Researcher: The target is a bacterial protein, capsular synthesis regulator component B. The site is a patch of helices and adjoining loops, mostly toward its C-terminus, and the binder is a nanobody.

The target sequence is: MNINDQHGTITDSVPVYEKKNRTAIIMEPCPITALGINNRLVESCGYRRDGIQQAGSLAELRLALAKYQPQLLIMELCGKSESVLDGLRLIAEVQAGSPHTALLVCTALDEPRVLRQLIASGIRGLMLKQEPAIALVHCVQQVLTGKRSFSHRIRQRHLHDAAASKPLTARELDVLTQLFSGKSVTNVALTLCRDIRTVSTHKRNAMLKLGFRNDGELYLQGKWMAMNGPSFVR

The starting nanobody is: QLQLVESGGGLVQAGGSLRLSCTASGSTREMGWFRQGPGKEREFVAVISSSGSKTYYVDSVKGRFTISRDNAKNTLYLQMNSLKSEDTAVYYCAAASSGGNSKIYWGKGTRVTVSS

How do they meet?

Modeller: The binder's Phe34, Phe44, Val47, Ile104 and Trp106 gather around a target helix bearing Gly216, Tyr219 and Leu220. Its Tyr56 and Asp59 reach the backbone around target Gly182. Numbering is sequential along each chain, with no antibody scheme. All structures and outcomes here are computed rather than measured, so they may be mistaken.

Researcher: The first candidate changes binder Lys54, which grazes target Lys223 and Arg234, to Arg. Would it be preferred over the starting design?

Modeller: No, neither is predicted to bind better. The arginine only brushes target Met227 and Ser231, so the edit probably trades one peripheral positive charge for another. The starting design remains the template, meaning the best design so far.

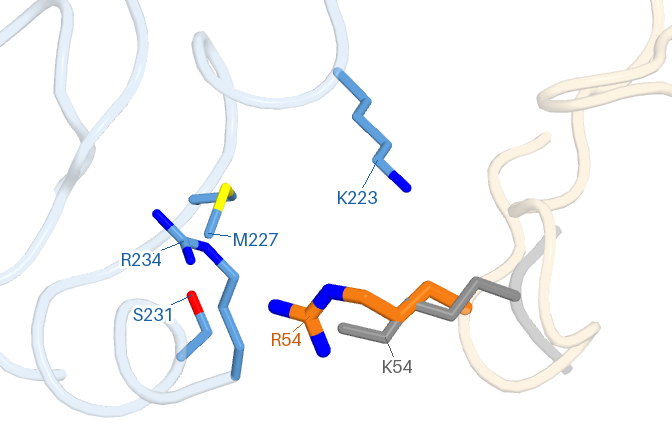
Binder Lys54 to Arg, with the old side chain gray, the new one orange, and target Lys223, Met227, Ser231 and Arg234 blue. Throughout, dashed lines are the polar contacts of just the one model drawn; the description keeps to bonds found in a majority of the models.

Researcher: Binder Gly32 lightly touches target Leu220. What does Gly32 to Tyr do to binding?

Modeller: It greatly weakens predicted binding, and no reliable pose emerges. Glycine has no side chain, so there may be too little room for a ring against the target helix.

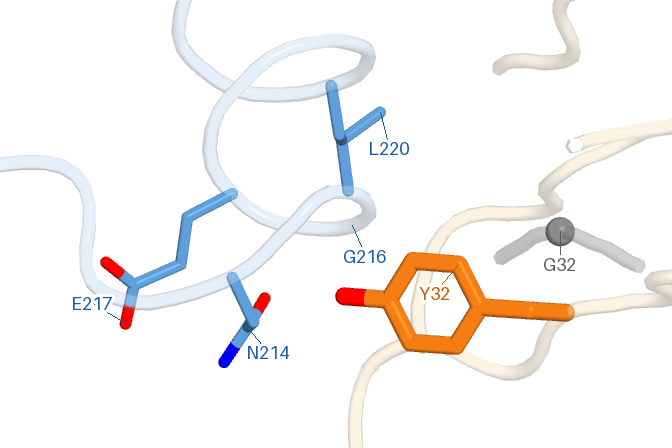
Binder Gly32 to Tyr, with target Asn214, Gly216, Glu217 and Leu220.

Researcher: True or false: with Gly32 to Asp, at that same spot by target Leu220, the binder no longer matches the template.

Modeller: True, it is predicted to bind far less well. Its placement is uncertain, but crowding and the cost of burying a charge beside leucine are both plausible causes.

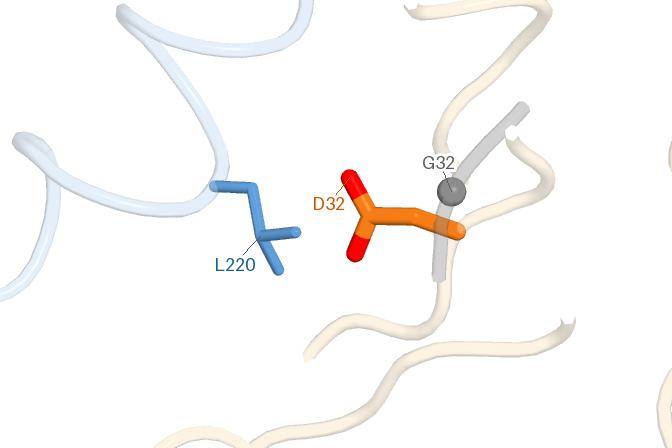
Binder Gly32 to Asp, beside target Leu220.

Researcher: Binder Ile104 rests against target Gly216, Glu217 and Leu220. Does Ile104 to Val sacrifice binding strength?

Modeller: No, predicted strength improves, and Val104 joins the template. Valine keeps those contacts, while binder Lys54 now meets target Met227 and binder Tyr56 meets target Lys223. A branched hydrophobic side chain one carbon smaller may let the surfaces settle together more comfortably.

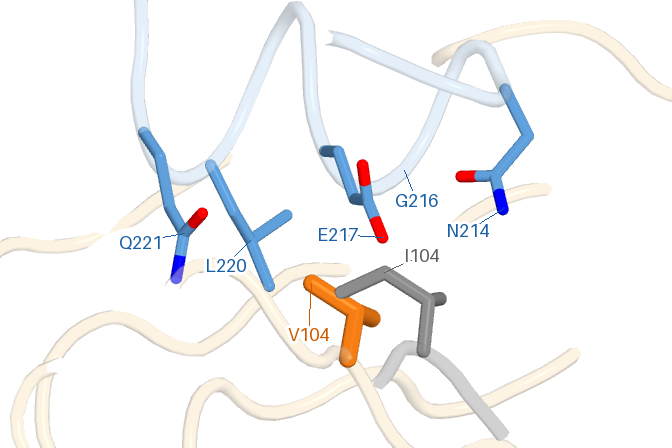
Binder Ile104 to Val, with target Asn214, Gly216, Glu217, Leu220 and Gln221.

Researcher: Binder Arg29 just reaches target Gln221. Would Arg29 to Ser be preferred over the template?

Modeller: No, the template is expected to bind better, so Arg29 stays. The candidate has no dependable pose, and that faint original contact doesn't explain the loss.

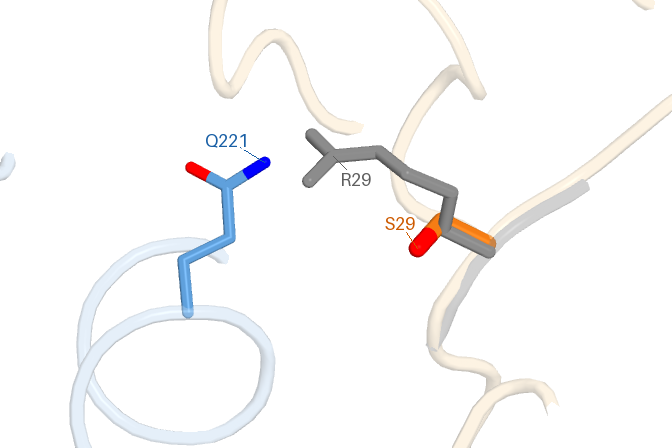
Binder Arg29 to Ser, overlaid on the template's pose near target Gln221.

Researcher: What does Gly32 to Ala do, where the binder's glycine skims target Leu220?

Modeller: It sharply weakens modelled binding and leaves the pose unresolved. Alanine adds only a methyl group, which suggests that the position needs either the empty space or glycine's backbone flexibility.

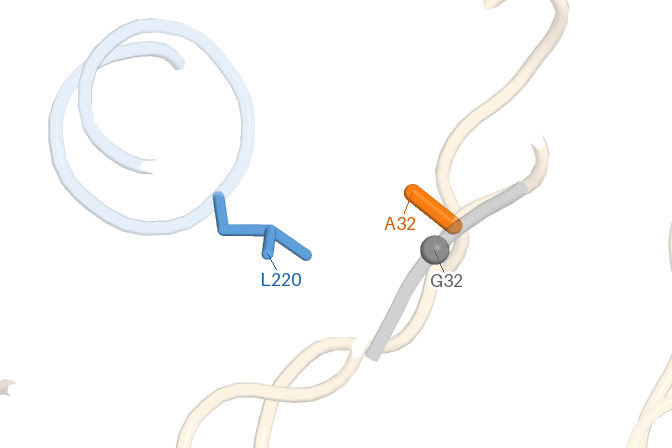
Binder Gly32 to Ala, beside target Leu220.

Researcher: True or false: binder Gly32 to Phe, again next to target Leu220, binds less well than the template.

Modeller: True, and by a wide predicted margin, with no trustworthy pose. A hydrophobic ring would ordinarily suit leucine. Since small, charged and aromatic replacements all fare badly, the constraint is probably geometric, and Gly32 stays.

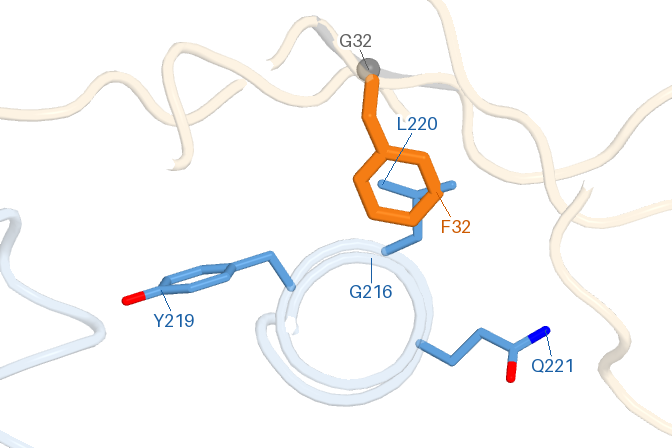
Binder Gly32 to Phe, overlaid on the template's pose with target Gly216, Tyr219, Leu220 and Gln221.

Researcher: Binder Glu30 lies against target Leu220. Does Glu30 to Asp cost binding strength?

Modeller: No, computed strength improves, and Asp30 is carried forward with Val104. The shorter side chain only grazes Leu220. Binder Val104 gains contact with target Gln221, while binder Phe34 loses its contact with Leu220. Drawing a carboxylate back from a hydrophobic residue may help, though these mixed changes don't settle the cause.

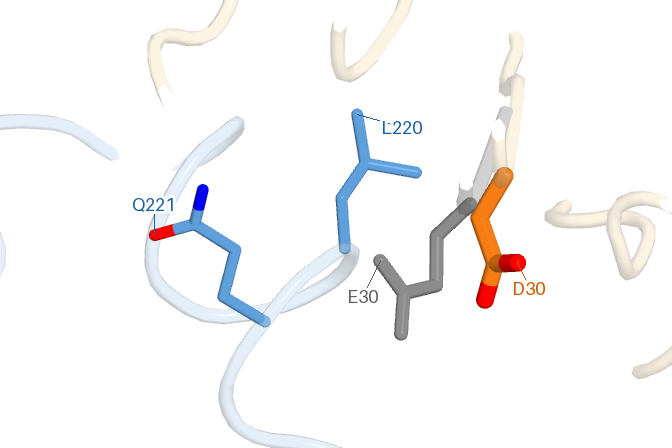
Binder Glu30 to Asp, with target Leu220 and Gln221.

Researcher: In this template, binder Tyr56 leans on target Lys223. Would Tyr56 to Glu be preferred for engaging the target?

Modeller: No, the template is predicted to bind far better. Glutamate could in principle pair with lysine, but there is no reliable pose to support that. Losing the ring's broad packing surface probably outweighs any charge attraction.

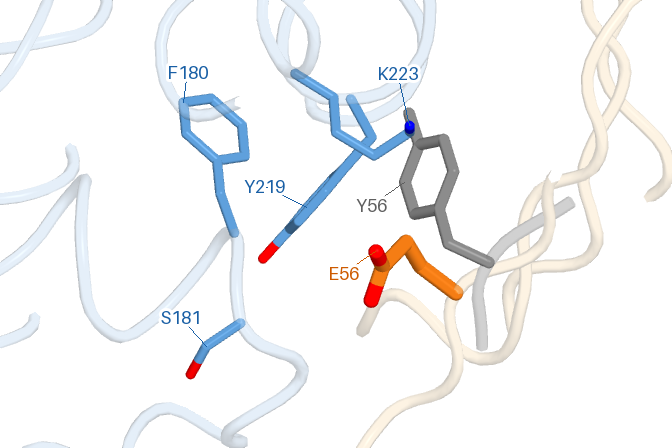
Binder Tyr56 to Glu, with target Phe180, Ser181, Tyr219 and Lys223.

Researcher: Binder Val104 contacts target Gly216, Glu217, Leu220 and Gln221. What does Val104 to Trp do to binding?

Modeller: It weakens predicted binding severely, and the candidate cannot be placed with confidence. Together with valine's advantage over isoleucine, this suggests a tight space that suits a compact side chain. The template keeps Val104.

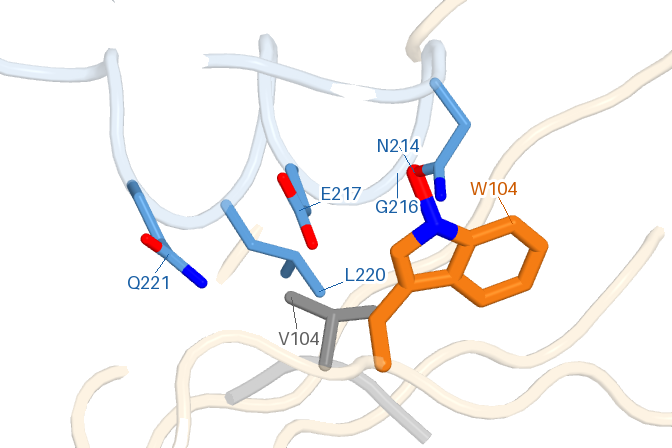
Binder Val104 to Trp, with target Asn214, Gly216, Glu217, Leu220 and Gln221.

Researcher: Binder Met31 makes only glancing contact with target Leu220. True or false: with Met31 to Tyr, binding falls below the template's.

Modeller: True, it is expected to bind less well, so Met31 stays. Tyrosine likewise hardly touches Leu220. Binder Asp30 gains a salt bridge to target Lys223 and binder Val47 meets target Tyr219, while binder Lys54 loses target Met227. These contacts don't clearly explain the decline, and a new salt bridge evidently guarantees no overall gain.

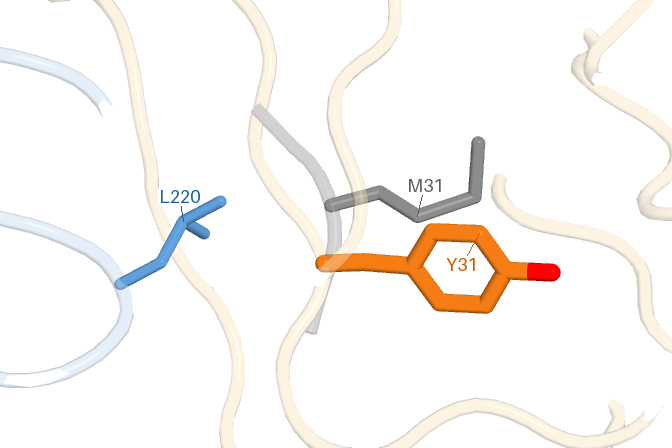
Binder Met31 to Tyr, beside target Leu220.

Researcher: Binder Tyr56 still sits against target Lys223. Does Tyr56 to Phe give up binding strength?

Modeller: No, predicted strength improves, and Phe56 enters the template. Its ring nestles against target Phe180, Ser181, Gly182 and Tyr219, and binder Asp30 forms a salt bridge with target Lys223. Binder Lys54 and Val104 lose contact with target Met227 and Gln221, respectively. Removing the hydroxyl probably lets the ring fit this partly aromatic patch better, while keeping the surface that glutamate lacks.

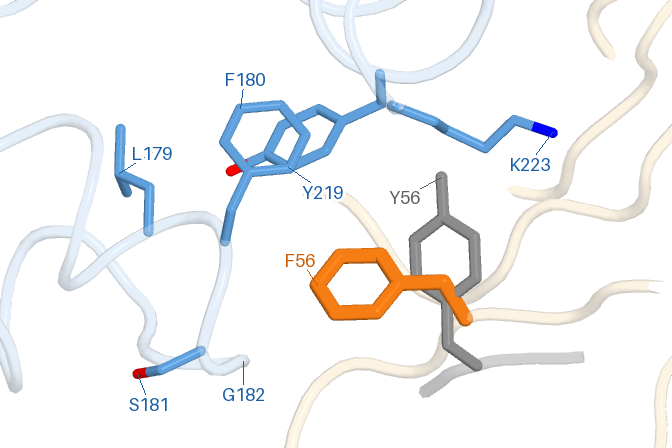
Binder Tyr56 to Phe, with target Leu179, Phe180, Ser181, Gly182, Tyr219 and Lys223.

Researcher: Binder Ser102 hydrogen-bonds through its backbone to target Gln221. Would Ser102 to Arg be favored over the template?

Modeller: No, neither has a predicted advantage, so Ser102 stays. The hydrogen bond persists, and the arginine comes near target Arg113, another positive charge. A contact made through the backbone may explain the tolerance, and any repulsion appears to matter little.

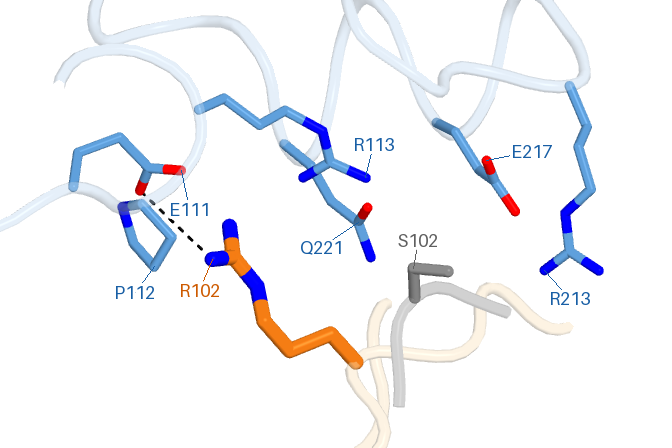
Binder Ser102 to Arg, with target Glu111, Pro112, Arg113, Arg213, Glu217 and Gln221.

Researcher: Binder Ser98 has no consistent contact with the target. What does Ser98 to Leu do to binding?

Modeller: Nothing notable; modelled binding holds steady and the template is unchanged. Leucine makes no lasting contact either, so its extra hydrophobic surface probably finds no partner.

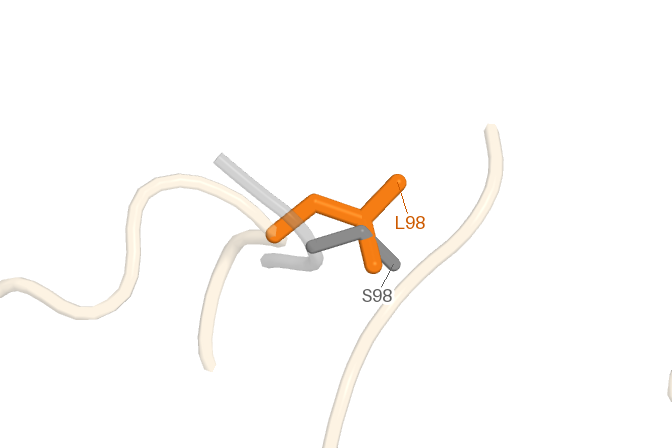
Binder Ser98 to Leu, with no target residue near enough to show.

Researcher: Which design is best overall?

Modeller: The one combining Ile104 to Val, Glu30 to Asp and Tyr56 to Phe. It is predicted to bind far better than the start, with moderate confidence in the modelled interface.

Its sequence is: QLQLVESGGGLVQAGGSLRLSCTASGSTRDMGWFRQGPGKEREFVAVISSSGSKTFYVDSVKGRFTISRDNAKNTLYLQMNSLKSEDTAVYYCAAASSGGNSKVYWGKGTRVTVSS

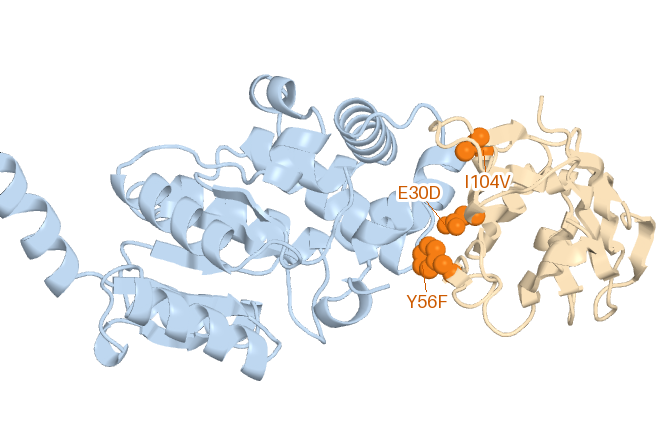
The final complex, with the target pale blue, the binder pale orange, and binder Asp30, Phe56 and Val104 as orange spheres.

Researcher: What does this target want from a binder?

Modeller: The predictions favor close, largely hydrophobic packing around target Gly216, Tyr219 and Leu220. The binder supplies it through aromatic Phe34, Phe44 and Trp106 and compact Val47 and Val104, though of these only position 104 is varied here. At binder position 56, they favor a nonpolar ring reaching target Phe180 and Tyr219.

At binder position 30, they favor a short acidic side chain, which in the final design pairs with target Lys223. Backbone hydrogen bonds link binder Asp59 and Ser102 to target Gly182 and Gln221, respectively.

They also favor keeping the binder's Gly32, and avoiding tryptophan at 104, glutamate at 56, serine at 29 and tyrosine at 31. Arginine at 54 or 102 and leucine at 98 bring no notable benefit. Each predicted gain comes from slightly trimming a side chain already at the interface while preserving its basic chemical character.